Biochemist: The target is the retrovirus-related Pol polyprotein from transposon TNT 1-94, from Pentapetalae.

Target sequence, possibly a single domain: MSSYKFDIDKFNGSNDFTLWKLKMKAVLVHQGCAAALEAADKLRITMTDDEKKAMLEKAHSLILLSLTDEVLREVSEETTAAGMWKMLEDKFP

Starting nanobody, numbered sequentially along the chain: DVQLVESGGGLVQPGGSLRLSCAYSGSSYRVDIVDWYRQAPGKERELVAGIRRYRSGRADSTNYADSVKGRFTISRDSAKNTVYLQMNSLKPEDTAVYYCNAWVTRDLRVSSYWGQGTQVTVSS

The predicted pose of the binder on its target:
């Protein structure tokens, strides 16, 4: 069994956003929830409604956990992983 | 670092119950996400249940795979640093090695940890 371990810096608004995004996408892929960042129509073919919900909620939680409180305050109203991700991209060049 | 130890597995008849424990220990930690996964022989690992704590101090949020919803309950006892998976109405298809996975925050970092797994066998 792989003991693949992640240990990453939270995104604080000033550190390398592109690098943080790459690391965060790797986490989401490894956790089986990278599809949470894609359009909803790509999800319907491969998953039940409850599987989609669990995956979407997990992705949202992982992104949220990987932000400092200051950054989280800027995007906390987004209830979806995709929404939060887009808002981060809009707010941080 | 954080150590995770699963326990509570065993052999049980269909319809029976087991309670799995994921005990975590270590210094300087806040355990925010704990998931239970399982892996049957020849199959991919699948998420079974998760429990999450929001930073805003809201109550824990839980989620379940369709195949276990209504039969399994995840809960957390922070005083004992343990997350439980209560498994009721067990079926042969629940046979697997069950693993816990935890996401832990420290100040400016986030890390993941895995336990070694506990075997659950449901057979008559």

Structural biologist: Every structure and outcome here is a computed prediction, with no experimental confirmation.

Biochemist: How does the binder edit L108T change affinity for the target?

Structural biologist: It is predicted to raise it, and becomes the running best. Leucine and threonine at this CDR3 position make the same backbone hydrogen bond with target K10, so the contacts don't explain the gain. Perhaps a small polar side chain suits a spot where leucine finds nothing to pack against.

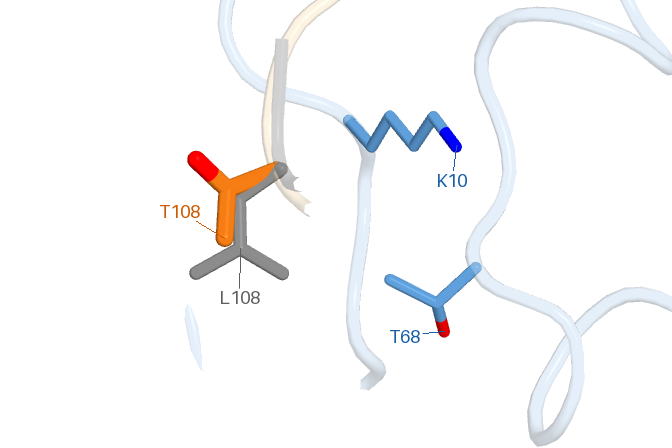
L108T beside target K10 and T68, with the old side chain gray, the new one orange and target residues blue. Throughout, dashed lines are the polar contacts of just the one model drawn; the description keeps to bonds found in a majority of the models.

Biochemist: Would you rate T108W as positive, negative or null for affinity?

Structural biologist: Negative, by prediction. The backbone bond to target K10 survives, but binder T105 stops resting against that lysine. The bulky indole may disturb the loop.

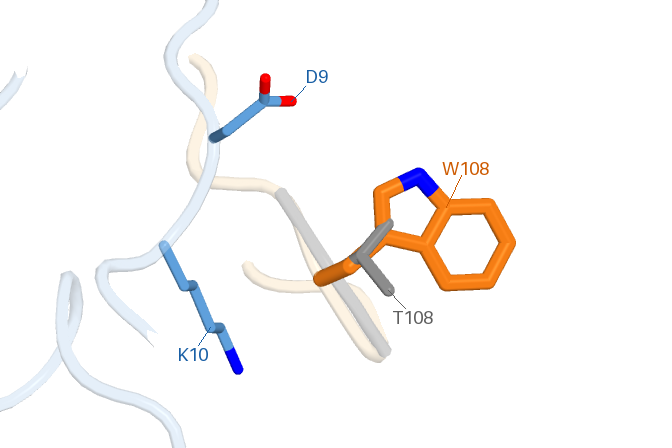
T108W with target D9 and K10.

Biochemist: How would T108I change the interaction?

Structural biologist: It is expected to weaken it, so threonine stays. The backbone bond again holds, binder D107 gains a hydrogen bond to target K10, and binder V110 shifts its packing from target I8 to K10. Isoleucine is beta-branched like threonine, which suggests that threonine's advantage lies in its size or hydroxyl.

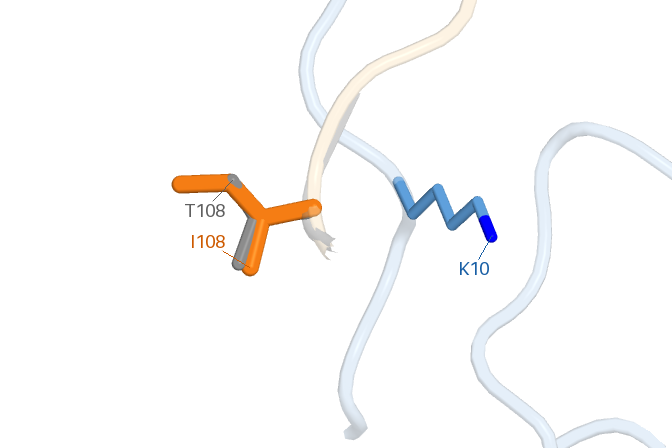
T108I with target K10.

Biochemist: If the running best acquires Y113L, which way does binding move?

Structural biologist: It stays flat in the model, so the edit isn't kept. This CDR3 residue trades packing against target K5 for Y4. Binder R109 and S112 gain packing, while S112 and W114 lose hydrogen bonds to the target backbone, and these changes may cancel.

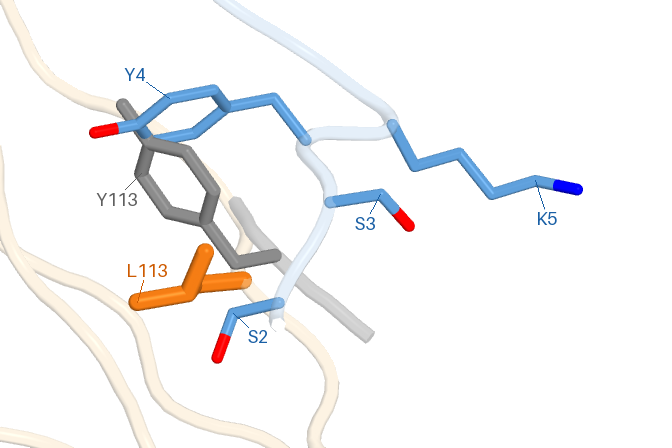
Y113L with target S2, S3, Y4 and K5.

Biochemist: Does Y113T tend to improve or spoil binding?

Structural biologist: Neither, as modelled, and tyrosine stays. Threonine gives up target K5 without finding another steady partner. Binder Y37 and S111 lose hydrogen bonds, while D107 gains one. The aromatic ring appears dispensable.

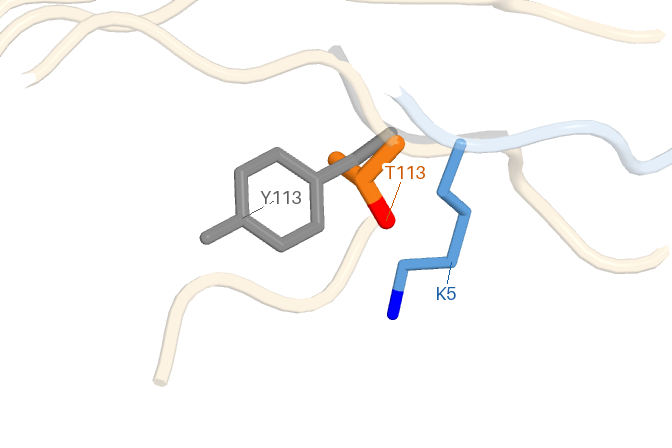
Y113T with target K5.

Biochemist: Would the R109K variant outcompete the running best?

Structural biologist: They are predicted to be evenly matched, so arginine remains. It forms salt bridges with target D7 and D9, bonds to D7's backbone and lies against D7 and I8. Lysine keeps only the I8 packing and D9 bridge, so retaining a positive charge beside this acidic strand may be enough.

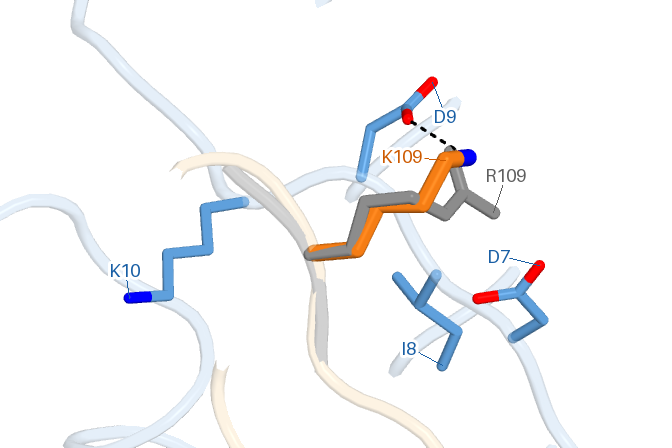
R109K with target D7, I8, D9 and K10.

Biochemist: What does D35T do to affinity?

Structural biologist: It lowers predicted affinity sharply and is dropped. Binder D35, in CDR1, forms a salt bridge with K58 on a target helix, whereas neutral threonine makes no lasting contact. Losing that charge pair is the likely cost.

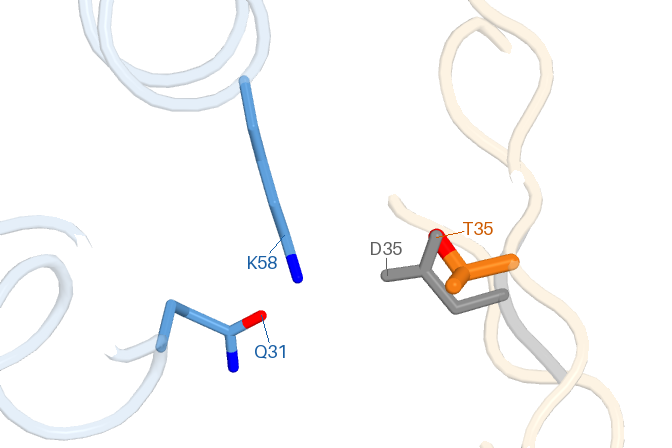
D35T with target Q31 and K58.

Biochemist: Is S111A positive, negative or null for affinity?

Structural biologist: Null, as computed, so serine stays. Alanine still touches target D7 but cannot make serine's hydrogen bond to it, and binder I33 slips off target S61. The hydroxyl seems to add little.

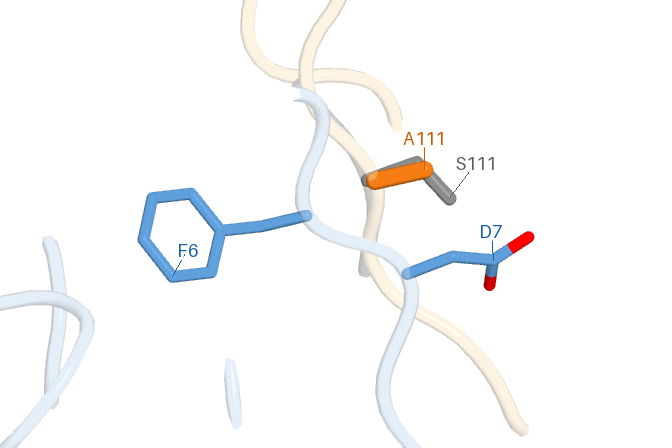
S111A with target F6 and D7.

Biochemist: How would I33L/N101R alter the interaction?

Structural biologist: The pair is predicted to weaken it greatly and isn't kept. In CDR1, leucine holds on to target L62 and L65 but loses S61. Binder N101 only grazes target Q31, while arginine reaches the backbone of target Y4. Binder T105 also loses target K10. Poorer packing or a bulky new charge could be responsible, but this trial can't separate the edits.

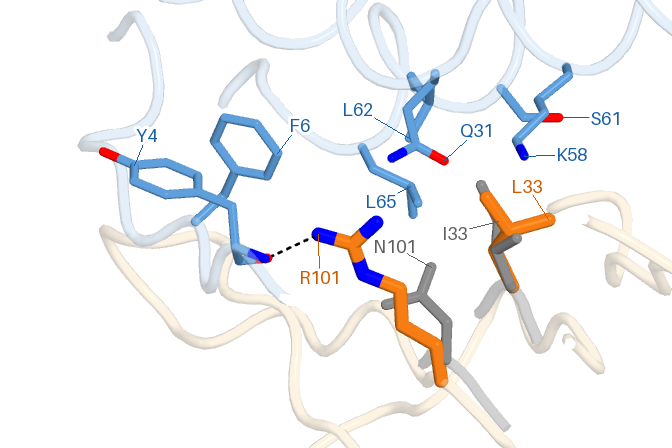
I33L/N101R with target Y4, F6, Q31, K58, S61, L62 and L65.

Biochemist: Suppose the running best acquires W103N. Where does binding go?

Structural biologist: Steeply downward, in the prediction, so the edit is discarded. Binder W103, in CDR3, sits against target F6, V27, Q31 and L62, a largely hydrophobic patch. With asparagine, the binder can't be placed reliably. A small polar amide is probably a poor cover for that surface.

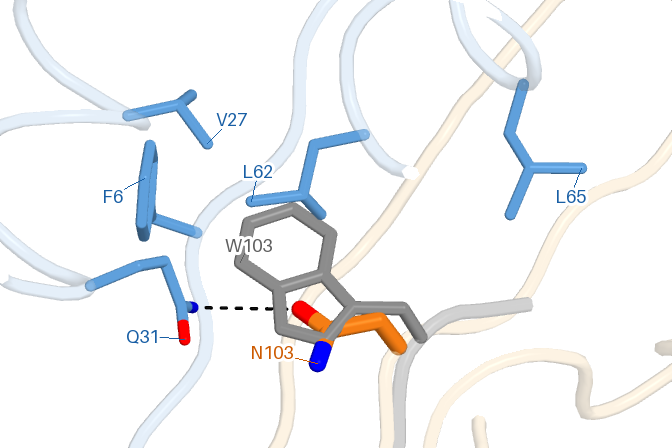
W103N with target F6, V27, Q31, L62 and L65.

Biochemist: Does W103I/V110I tend to help or harm binding?

Structural biologist: It improves predicted binding greatly and becomes the running best. Binder I103 keeps target F6 and L62 while giving up V27 and Q31. Binder I110 retains valine's backbone bond to target I8 and its packing against I8 and S66, and adds F6 and L65. Nearby, binder N101 gains a hydrogen bond to target Q31. The two isoleucines may fit the hydrophobic patch better together, though neither can be credited alone.

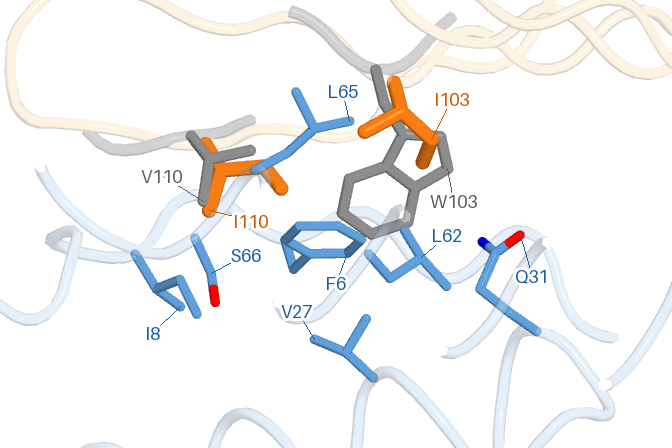
W103I/V110I with target F6, I8, V27, Q31, L62, L65 and S66.

Biochemist: Would S112T outcompete this running best?

Structural biologist: No, it is predicted to lose by a wide margin. The backbone bond with target F6 persists, but packing moves from F6 to Q31. Despite new contacts elsewhere, binder I33 loses target L62 and binder N63 loses target A54. The extra methyl may nudge the binder away from that helix.

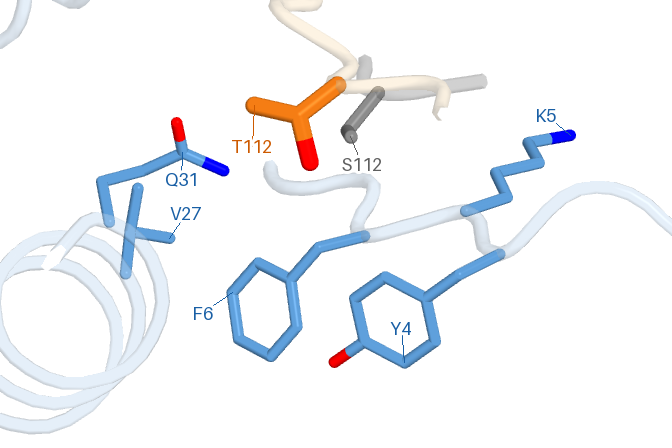
S112T with target Y4, K5, F6, V27 and Q31.

Biochemist: How does D32Y change affinity?

Structural biologist: Predicted affinity is about the same, so aspartate stays. Either residue at this CDR1 position leans on target L65, and the ring finds no additional partner. Binder R55 gains a salt bridge with target D69, without evident benefit.

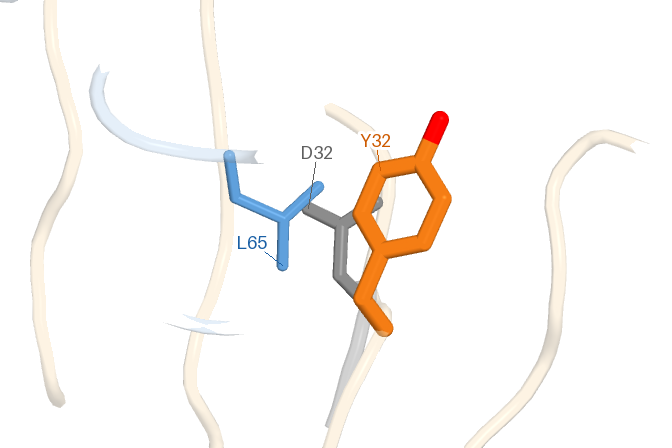
D32Y with target L65.

Biochemist: How do you rate D35S/S112V for affinity?

Structural biologist: Strongly negative in the model, so neither edit is kept. Serine replaces the salt bridge to target K58 with a hydrogen bond. Valine keeps the backbone bond to target F6 but loses the packing there. Binder I103 also loses F6, and binder T105 loses target K10 and L65. Earlier trials show both edited positions to be sensitive, so either or both could be responsible.

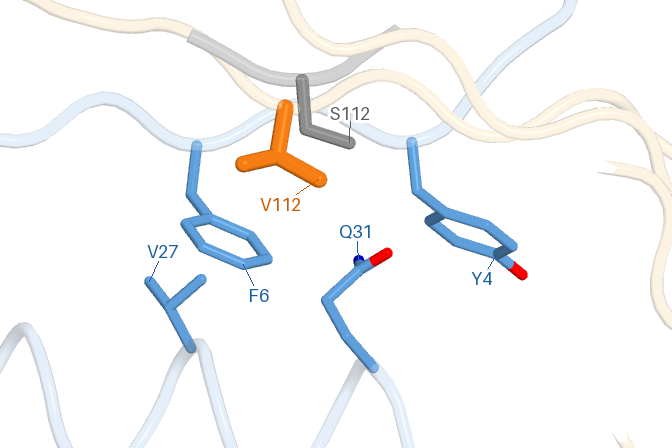
S112V with target Y4, F6, V27 and Q31.

Biochemist: What would T108R/S112A do to the interaction?

Structural biologist: It is expected to weaken it, leaving the running best unchanged. The backbone bonds to target K10 and F6 remain, and alanine still touches F6. Only binder N101's hydrogen bond to target Q31 disappears, so the contacts say little about which edit matters.

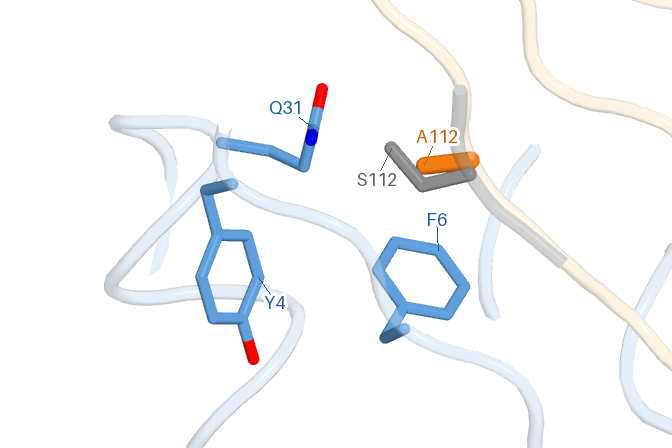
S112A with target Y4, F6 and Q31.

Biochemist: If the running best takes on R52L, which way does binding move?

Structural biologist: Upward, by prediction, and the edit is kept. This CDR2 residue exchanges a salt bridge with target E57 for packing against target S61. The binder's own S61 now hydrogen-bonds to E57, and binder I33 shifts from target L65 to K58. Leucine may sit more comfortably against the helix while E57 still has a polar partner.

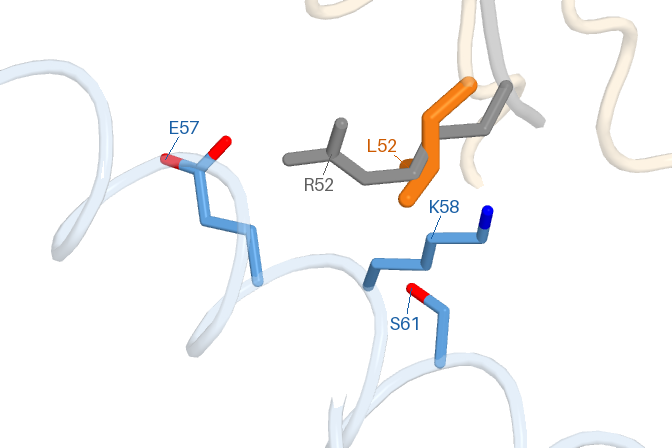
R52L with target E57, K58 and S61.

Biochemist: Which design is best overall?

Structural biologist: The one carrying R52L/W103I/L108T/V110I, which is predicted to bind far better than the start and has a confidently modelled interface.

Its sequence: DVQLVESGGGLVQPGGSLRLSCAYSGSSYRVDIVDWYRQAPGKERELVAGILRYRSGRADSTNYADSVKGRFTISRDSAKNTVYLQMNSLKPEDTAVYYCNAIVTRDTRISSYWGQGTQVTVSS

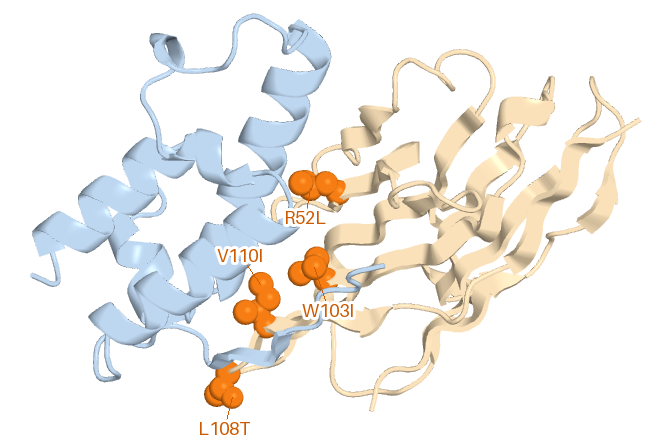
The whole final complex, with the target pale blue, the binder pale orange and side chains that differ from the start as orange spheres.

Biochemist: What does this target want from a binder?

Structural biologist: The predictions favor a CDR3 that pairs backbone to backbone with the target, binder positions 108, 110 and 112 meeting target K10, I8 and F6. They favor hydrophobic side chains over target F6, L62 and L65, best supplied here by isoleucines at 103 and 110 together. Along the target helix, they prefer aspartate at binder 35 to pair with K58, and leucine at binder 52, even at the price of a salt bridge.

Small polar residues do best at binder 108 and 112, threonine and serine respectively, while 32, 109, 111 and 113 tolerate the edits tried. The predictions argue against removing the charge at 35, putting asparagine at 103, placing larger hydrophobic residues at 108 or branched ones at 112, and combining I33L with N101R.